A phenylalanine on one of the target's helices is the landmark of this site. It belongs to a hydrophobic patch bordered by lysines, glutamates and asparagines, so a binder meets both oily and polar surface within a short distance. The target is a bacterial 6-carboxy-5,6,7,8-tetrahydropterin synthase, and the binder is a 94-residue minibinder. All structures and outcomes described here are computed predictions, and none has been measured in an experiment.

Target sequence: MAYRICKMIEIESGHMLSKHPANCKFPHGHSRKIEILLEADTLDKNDMVCDFAILKELMKNFLNNFDHALCINTSDPMYDTLKKAYGERIIGFEKQDPTTEVVAKLIFDKIKENLDAYCKHPKISFPIATSVRLKRVRVWETSTSWAEYEE

Starting binder: GRKYYLNLFNDSMDVRRRAMSVSIYDEKGNEVVDGEITQDVDGSDEDIEIDVQLMESVDPSDIPLVKKAKAKALKAAKKQLKKQKSTVPDLEVN

Modelled complex:
């Protein structure tokens, strides 16, 4: 049996798919919903998987960097030009198209690193369940379509 | 001394730019410092951009200690920026 909590965040996110044969090779944007699912076998001393404030902390800055940003394959011929012009608004994906599947995995890997670091030295004032794990990241591109990464 | 909690989270998204989130909390759970440091992967330590500020809600009587905590946190953050690795250490300031 496992306990689960989920936090959903909405961002405006753009991408270009350099390998796409048609319209997706051009810059375009989505209103994306990002679901972050944590799971634990046991609860912490406050009967939680963790406080939602901790979950927010694990992701606040890097997810904010996605908001109103353009994801692009670093192999795209426009990458260097766009990065020079728009700086931090351009997120380069190393030799890989930033499909929704790829974005979901990137977000998963970043949150997992932060969660693992937090769990090594949990703060007494901000407990977290000892068995906690990042279960899934799901990214909605539309109200009816999503991709996810889970472990 | 006084104890603070430091979150250093790897924010690196673009393969050509390192980023580290810097957040400091007091023992009551109030955020007292927040921000980010960034550096191009081929840049030197002198090219590190620092955007890390004290929260406006910090009690004026605490500002000297929070500034010391910020300075210690930035030193640790620059080390973690080179490693591109998240860490969550305690900070003590005198």
């Amino acid at each position: 049996m496992a306990y689960r909590i989920c936090k959903m965040i909405e961002i405006e996110s753009g991408h270009m798919l350099s390998k796409h044969p048609a319209n997706c090779k051009f810059p375009h944007g989505h209103s994306r919903k990002i679901e972050i699912l944590l799971e634990a076998d046991t609860l912490d001393k406050n009967d939680m998987v963790c406080d939602f404030a901790i979950l927010k902390e694990l992701m606040k800055n890097f997810l904010n960097n996605f908001d109103h940003a353009l994801c692009i394959n670093t192999s795209d011929p426009m990458y260097d030009t766009l990065k020079k012009a728009y700086g931090e608004r351009i997120i380069g994906f190393e030799k890989q198209d930033p499909t929704t599947e790829v974005v979901a995995k990137l977000i998963f890997d970043k949150i997992k690193e932060n969660l693992d670091a937090y769990c090594k030295h949990p703060k007494i004032s901000f407990p977290i369940a000892t068995s906690v794990r990042l279960k899934r990241v799901r990214v909605w591109e539309t109200s009816t379509s999503w991709a996810e990464y889970e472990e | 001394g006084r104890k603070y909690y430091l979150n250093l989270f790897n924010d690196s998204m673009d393969v050509r730019r390192r980023a580290m989130s810097v957040s400091i909390y007091d023992e009551k759970g109030n955020e007292v410092v927040d921000g980010e440091i960034t550096q191009d992967v081929d840049g030197s330590d002198e090219d590190i951009e620092i955007d890390v500020q004290l929260m406006e809600s910090v009690d004026p009587s605490d500002i000297p200690l929070v500034k010391k905590a910020k300075a210690k946190a930035l030193k640790a953050a620059k080390k973690q920026l080179k490693k591109q690795k998240s860490t969550v250490p305690d900070l003590e300031v005198n």

That phenylalanine is target F62. In the starting design, the binder's first strand runs past target E57, L58, E113 and N114, then leads into a loop, residues 11 to 16, that lies over F62 and its surroundings. Other binder strands face target E57, K60 and N61. Each trial mutates the current lead, initially the starting design, and is compared with it.

## Trial 1: V15K

With V15K, the calculation shows no appreciable change. Binder position 15 lies in the interface loop, where both valine and lysine rest against target E94. The new positive charge forms no salt bridge with that glutamate, and the only added contact is between binder D14 and target G92. Opposite charges can be neighbors without pairing. The starting design remains the current lead.

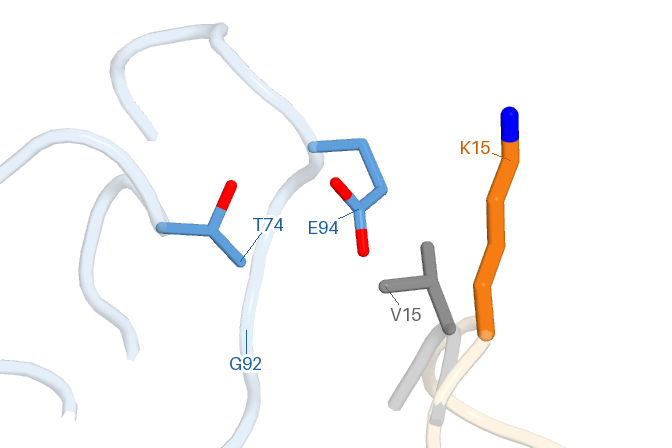
V15K near target T74, G92 and E94, with the old side chain in gray, the new one in orange and target residues in blue. Dashes in these pictures mark polar contacts in a single prediction; the text follows the consensus of the predictions, so the two can differ.

## Trial 2: S12Y

S12Y is computed to be strongly unfavorable. In the current lead, this loop serine hydrogen-bonds through its backbone to target K110. The tyrosine variant cannot be placed on the target with confidence, so its contacts cannot be read. A plausible inference is that a backbone lying so close to the target leaves little room for an aromatic ring. Serine stays.

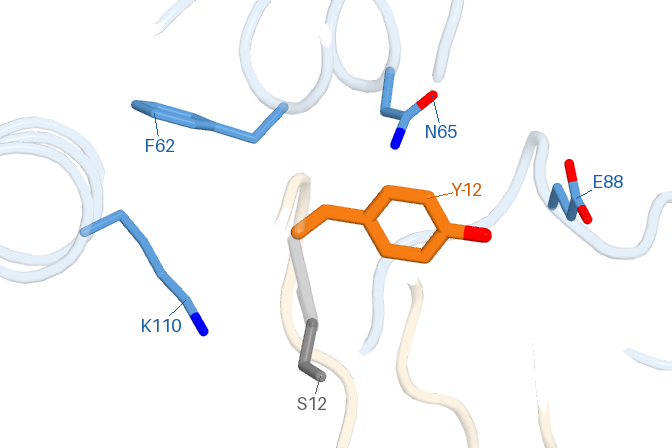
S12Y laid onto the earlier design's pose, with target F62, N65, E88 and K110.

## Trial 3: R16K+P89L

The predicted effect of R16K+P89L is positive. At the end of the binder's interface loop, R16 lies against target Y79 and forms a salt bridge with target D80; lysine keeps the first contact and loses the second. In the fifth strand, P89 has no consistent contact with the target, and leucine only grazes target H121. Binder N10 also loses its hydrogen bond to target E113.

These contacts do not explain the gain. Leucine can supply the backbone NH that proline lacks, which may suit a strand, but neither mutation is tested alone. Both enter the current lead.

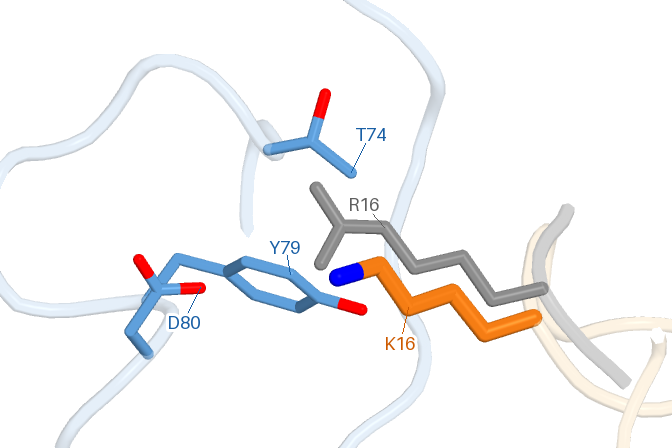
R16K with target T74, Y79 and D80.

## Trial 4: D14P

D14P is favored by the calculation. The aspartate, in the middle of the binder loop, forms a salt bridge with target K83, touches I91 and hydrogen-bonds to the backbone of G92. Proline gives up the polar interactions and settles against target F93 and L106. Binder N10 regains its hydrogen bond to target E113 and binder M13 reaches target N65, while binder K16 slips away from target Y79.

The likely lesson is that this spot suits a nonpolar ring better than a carboxylate, which is costly to strip of water. Proline also restricts the backbone and may help hold the loop in shape. D14P is carried forward.

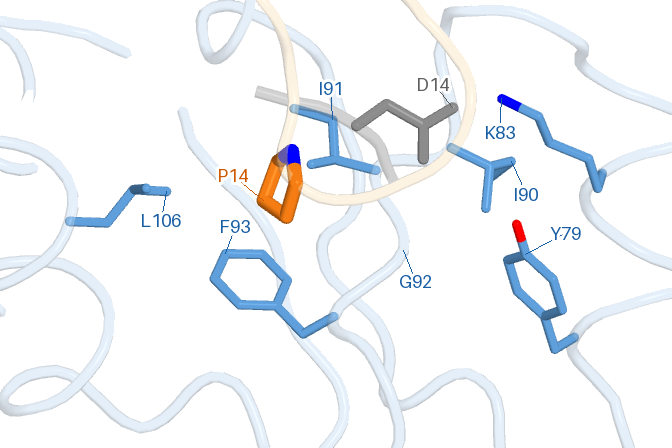
D14P with target Y79, K83, I91, G92, F93 and L106.

## Trial 5: T87I

T87I is computed to be neutral. In the binder's fifth strand, threonine and isoleucine alike only brush target A117. Both are beta-branched and suit a strand, and the added hydrophobic surface apparently finds little to cover. The current lead keeps threonine.

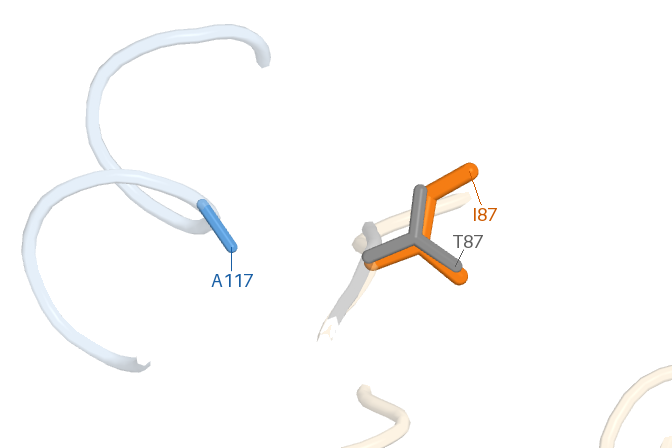
T87I beside target A117.

## Trial 6: K85V

The calculation is indifferent to K85V. This residue sits in the binder loop before the fifth strand and makes only glancing contact with target E113, before and after the mutation. The lysine has no salt bridge with E113, which probably explains why its charge is dispensable. The mutation is not retained.

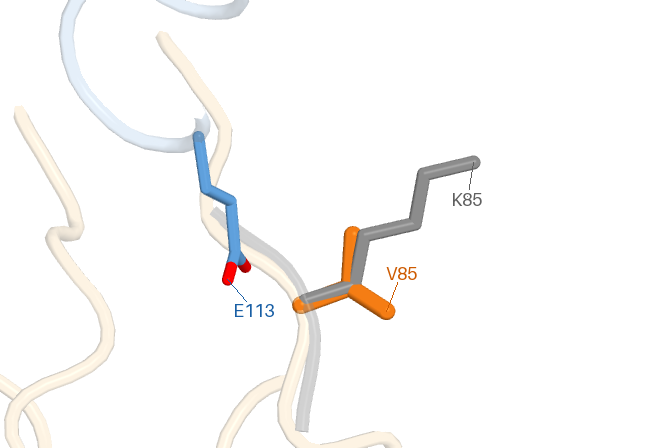
K85V beside target E113.

## Trial 7: N10T

For N10T, the predicted effect is strongly negative. N10 ends the binder's first strand, where it lies against target E113 and hydrogen-bonds to it. Threonine keeps a hydrogen bond to E113 but loses the close packing. It adds a backbone hydrogen bond to target N114, and binder F9 reaches target Y118, while binder S86 loses a hydrogen bond to E113.

Binder N10 and S86 share this glutamate, so a shorter, branched side chain at position 10 may disturb the arrangement around it. The new contacts do not compensate, and asparagine stays.

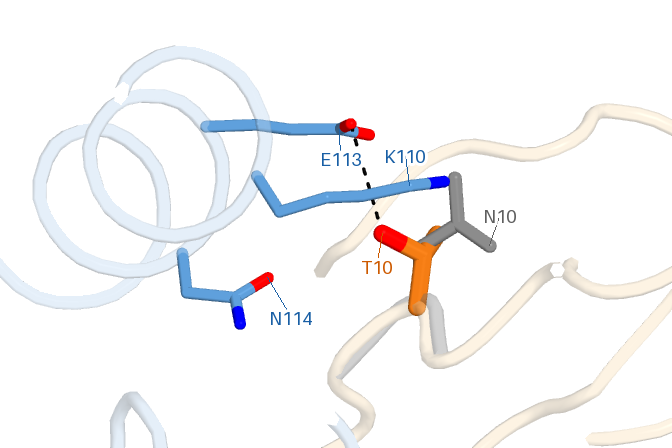
N10T with target K110, E113 and N114.

## Trial 8: F9Y+S12W

F9Y+S12W is heavily disfavored by the calculation. In the binder's first strand, tyrosine touches target E57, L58 and N114, just as phenylalanine does. In the loop, tryptophan preserves the backbone hydrogen bond to target K110. The losses appear elsewhere: binder D11 leaves target F62, and binder S23 no longer hydrogen-bonds to target E57.

Together with trial 2, this suggests that bulk at position 12 disturbs the loop's fit. The added hydroxyl at position 9 could also carry a cost, and the two effects cannot be separated. Neither mutation is kept.

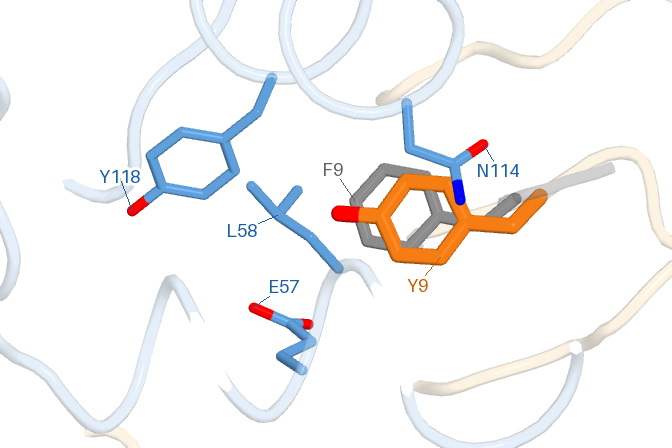
F9Y with target E57, L58, N114 and Y118.

## Trial 9: V15E

V15E is computed to be unfavorable. With proline now beside it in the binder loop, V15 nestles against target T74, G92, F93 and E94. Glutamate abandons these contacts for a salt bridge with target K83 and a hydrogen bond to the G92 backbone. Binder S23 also gains a hydrogen bond to target K60.

K83 and G92 are the partners that D14 gave up in trial 4, and again the nonpolar residue is preferred. Lysine is tolerated here in the starting design, so charge alone is an unlikely explanation; losing the contact around E94, which valine and lysine both make, may matter more. Valine stays.

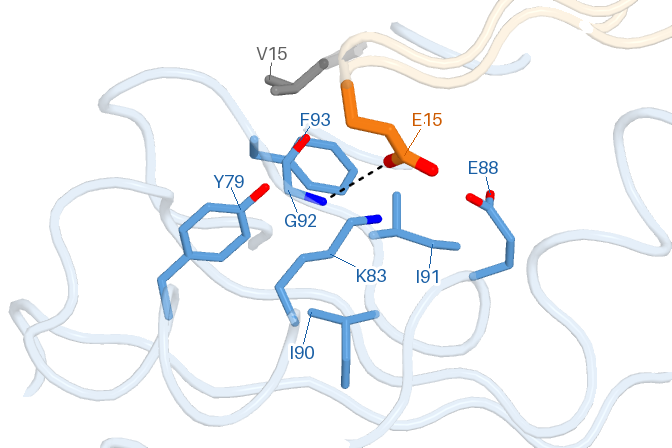
V15E with target Y79, K83, E88, I91, G92 and F93.

## Trial 10: M13N+T87M

The predicted effect of M13N+T87M is sharply negative. M13 extends from the binder loop to target F62, N65, F66 and I91, whereas asparagine reaches only I91. In the fifth strand, methionine at 87 skims target A117 as threonine does.

Methionine is long, flexible and nonpolar, well suited to fitting among aromatic rings, and asparagine is short and polar. Lost hydrophobic contact at 13 is therefore the likelier cause, especially as position 87 tolerates isoleucine, although the pair does not isolate it. The current lead is unchanged.

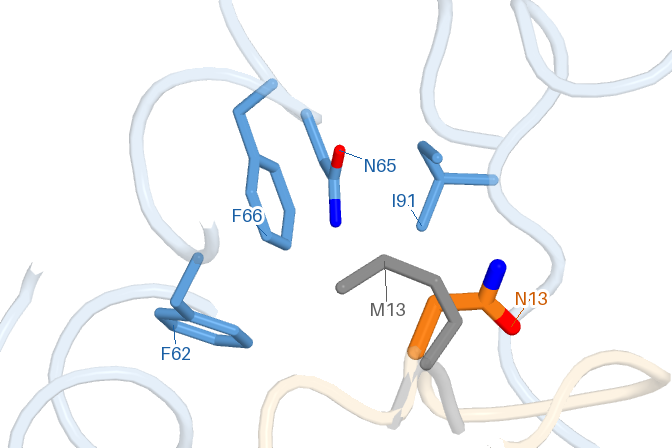
M13N with target F62, N65, F66 and I91.

## Trial 11: D11S

D11S is computed to be favorable. At the start of the binder loop, aspartate and serine both sit against target N61 and F62. The gains come just upstream: binder F9 reaches target Y118, and binder N10 adds contact with target K110 and a backbone hydrogen bond to N114.

The aspartate has no salt bridge to offset the cost of holding a charge beside an aromatic ring. A small, neutral serine plausibly removes that cost and lets the first strand settle closer. D11S joins the current lead.

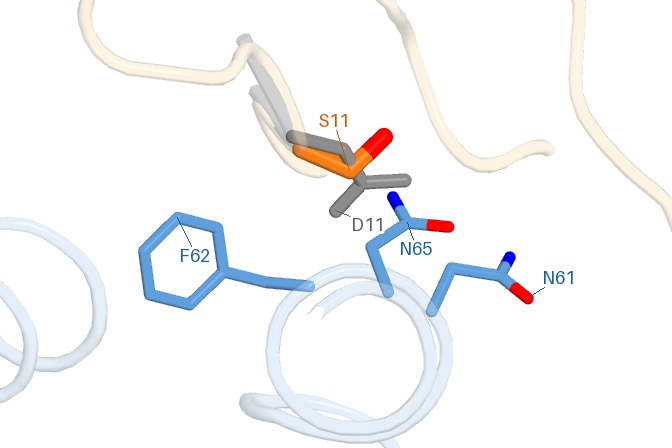
D11S with target N61, F62 and N65.

## Trial 12: E36R

E36R is disfavored by the calculation. In the binder's third strand, E36 rests against target N61. Arginine instead hydrogen-bonds to target N65 and forms a salt bridge with target E88. Meanwhile binder N10 loses its backbone hydrogen bond to target N114, M13 loses contact with target F66, and S23 loses its hydrogen bond to target K60.

The arginine looks attractive locally, but accommodating it may shift the binder away from more valuable contacts. Glutamate is retained.

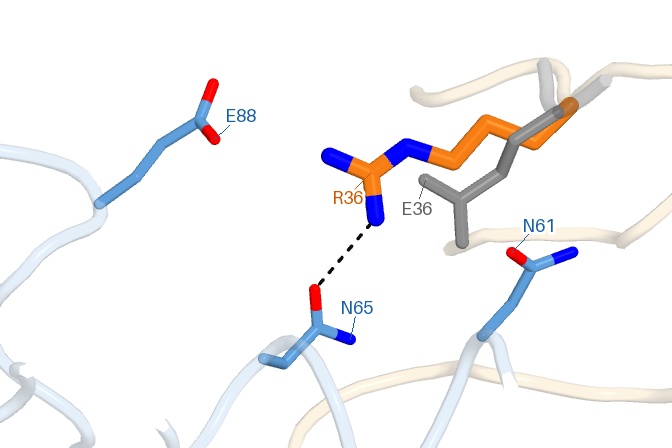
E36R with target N61, N65 and E88.

## Trial 13: N10T+E36H

N10T+E36H is computed to be very unfavorable. In the first strand, threonine preserves the asparagine's hydrogen bonds to target K110, E113 and N114 but no longer packs closely with K110. In the third strand, histidine has only slight contact with target N61, where glutamate sits snugly.

Binder Y5 gains contact with target I124, and S11 gains a backbone hydrogen bond to target N65. However, hydrogen bonds are lost from binder S12 to target K110, from S23 to K60, and from S86 to E113. That last loss echoes trial 7, where N10T alone carries a large penalty, so E36H need not be responsible. Neither is carried forward.

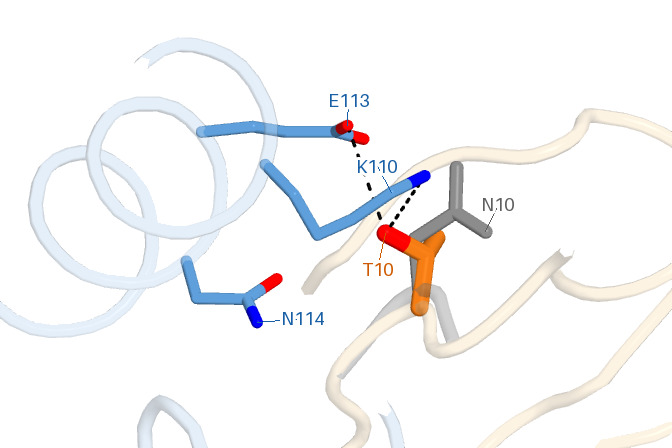
N10T with target K110, E113 and N114.

## Trial 14: S23N

S23N has essentially no predicted effect. From the binder's second strand, serine hydrogen-bonds to target E57 and K60. Asparagine simply leans on E57, and the salt bridge between binder E31 and target K60 also disappears. These polar interactions may be worth little because water can take their place. The current lead keeps serine.

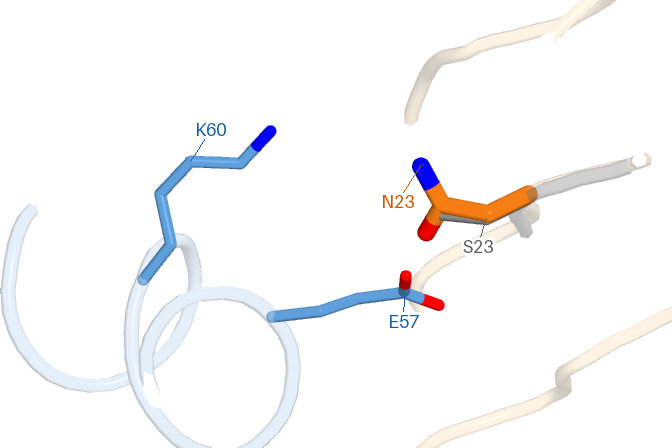
S23N with target E57 and K60.

## Trial 15: R17Q

R17Q is neither favored nor disfavored by the calculation. At the start of the binder's second strand, arginine forms a salt bridge with target E88. Glutamine lies against E88 and hydrogen-bonds to its backbone and to target K83, while binder D90 gains contact with target H121. One set of polar interactions seems to substitute for another, and arginine stays.

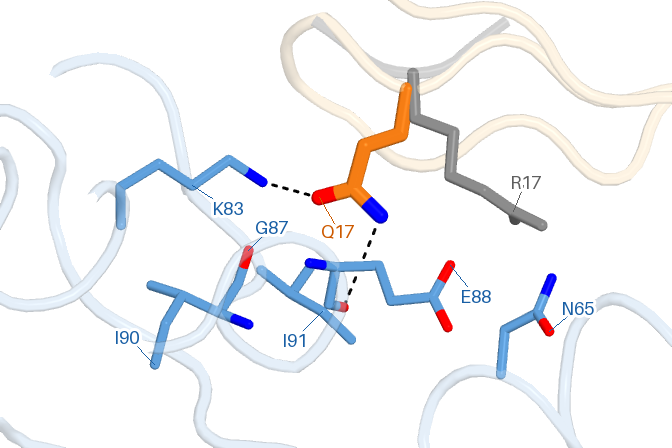
R17Q with target N65, K83, G87, E88, I90 and I91.

## Trial 16: Y5W

The predicted effect of Y5W is negligible. In the binder's first strand, either ring lies against target K123. A lysine's hydrocarbon stem is a reasonable partner for an aromatic face, but the larger ring finds no additional partner. Tyrosine remains.

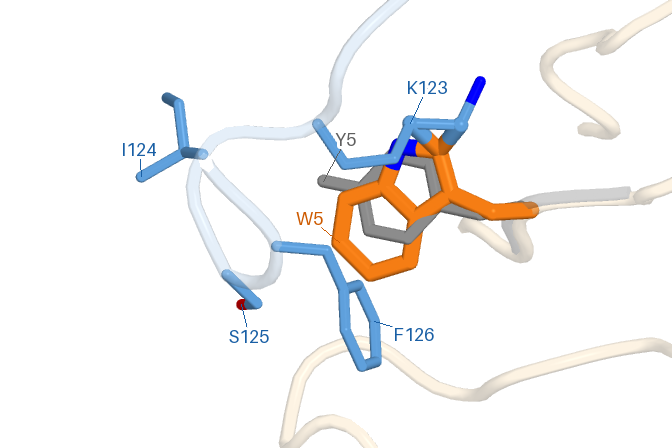
Y5W with target K123, I124, S125 and F126.

## Trial 17: K16W+K85N

For K16W+K85N, the predicted effect is negative. In the interface loop, K16 has only marginal contact with target Y79 and K83. Tryptophan presses against target K83, G87 and E88 and hydrogen-bonds to the backbone of I90. Loop position 85 stays on the fringe of target E113. Binder Y5 reaches target I124 and binder D90 hydrogen-bonds to target H121, but binder P14 loses target F93.

The large ring may gain its contacts by pulling the loop out of place, although a contribution from K85N cannot be excluded. Both mutations are dropped.

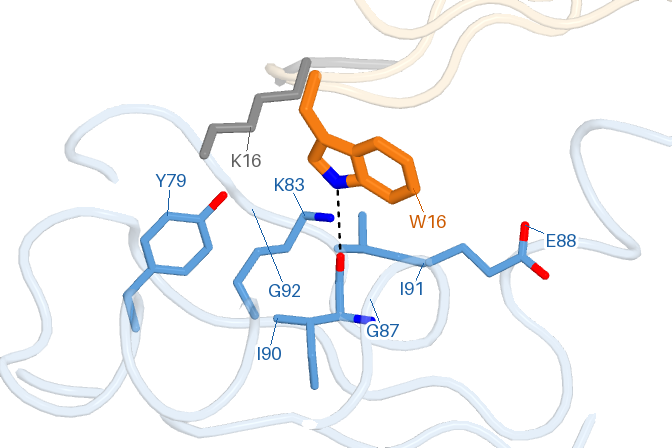
K16W with target Y79, K83, G87, E88, I90 and I91.

## Trial 18: Q80A

Q80A is computed to make no real difference. This position is in the binder's helix, and neither side chain makes lasting contact with the target. Alanine suits a helix, but nothing changes at the interface, and the mutation is not adopted.

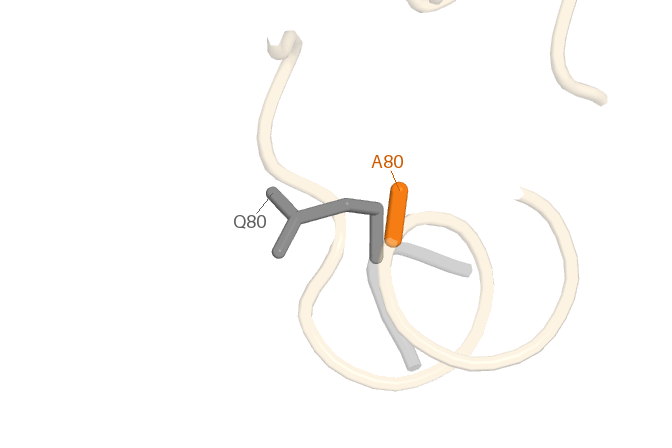
Q80A, with no target residue close enough to be drawn.

## The final design

The best design is the current lead from trial 11, carrying D11S+D14P+R16K+P89L. The calculation strongly favors it over the starting design and predicts its interface with confidence.

Final binder: GRKYYLNLFNSSMPVKRRAMSVSIYDEKGNEVVDGEITQDVDGSDEDIEIDVQLMESVDPSDIPLVKKAKAKALKAAKKQLKKQKSTVLDLEVN

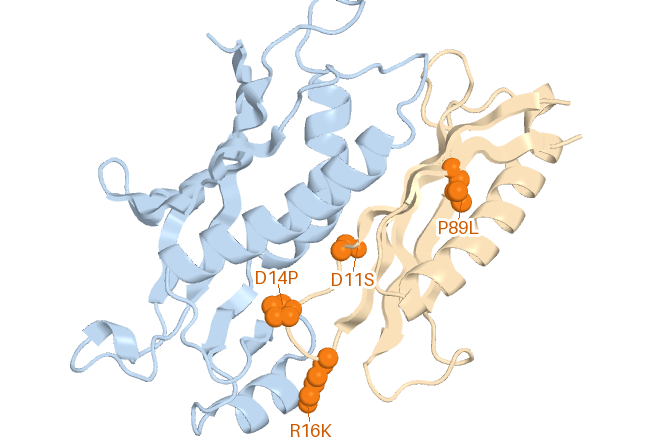
The final complex, with the target in pale blue, the binder in pale orange and the side chains that differ from the start as orange spheres.

## What this target wants from a binder

The predictions favor an interface built around binder residues 9 to 15. Position 13 appears to need a long nonpolar side chain for target F62, F66 and I91. Proline at 14 suits target I91, F93 and L106, and valine at 15 covers the surface around F93 and E94. Small, neutral serines are favored at 11, beside target F62, and at 12, where the backbone meets target K110.

Asparagine is favored at 10, engaging target K110, E113 and N114, with binder S86 sharing E113. Phenylalanine at 9 lies against target L58 and Y118, though it is never varied alone. Glutamate at 36, against target N61, is preferred to arginine. Positions 5, 17, 23, 80, 85 and 87 each accept a substitution with little predicted effect.

The calculations argue against aromatic bulk at 12, threonine at 10, acidic side chains at 11, 14 and 15, and, less certainly, a short polar residue at 13 or tryptophan at 16. Above all, they favor preserving the loop's close fit over adding salt bridges around it.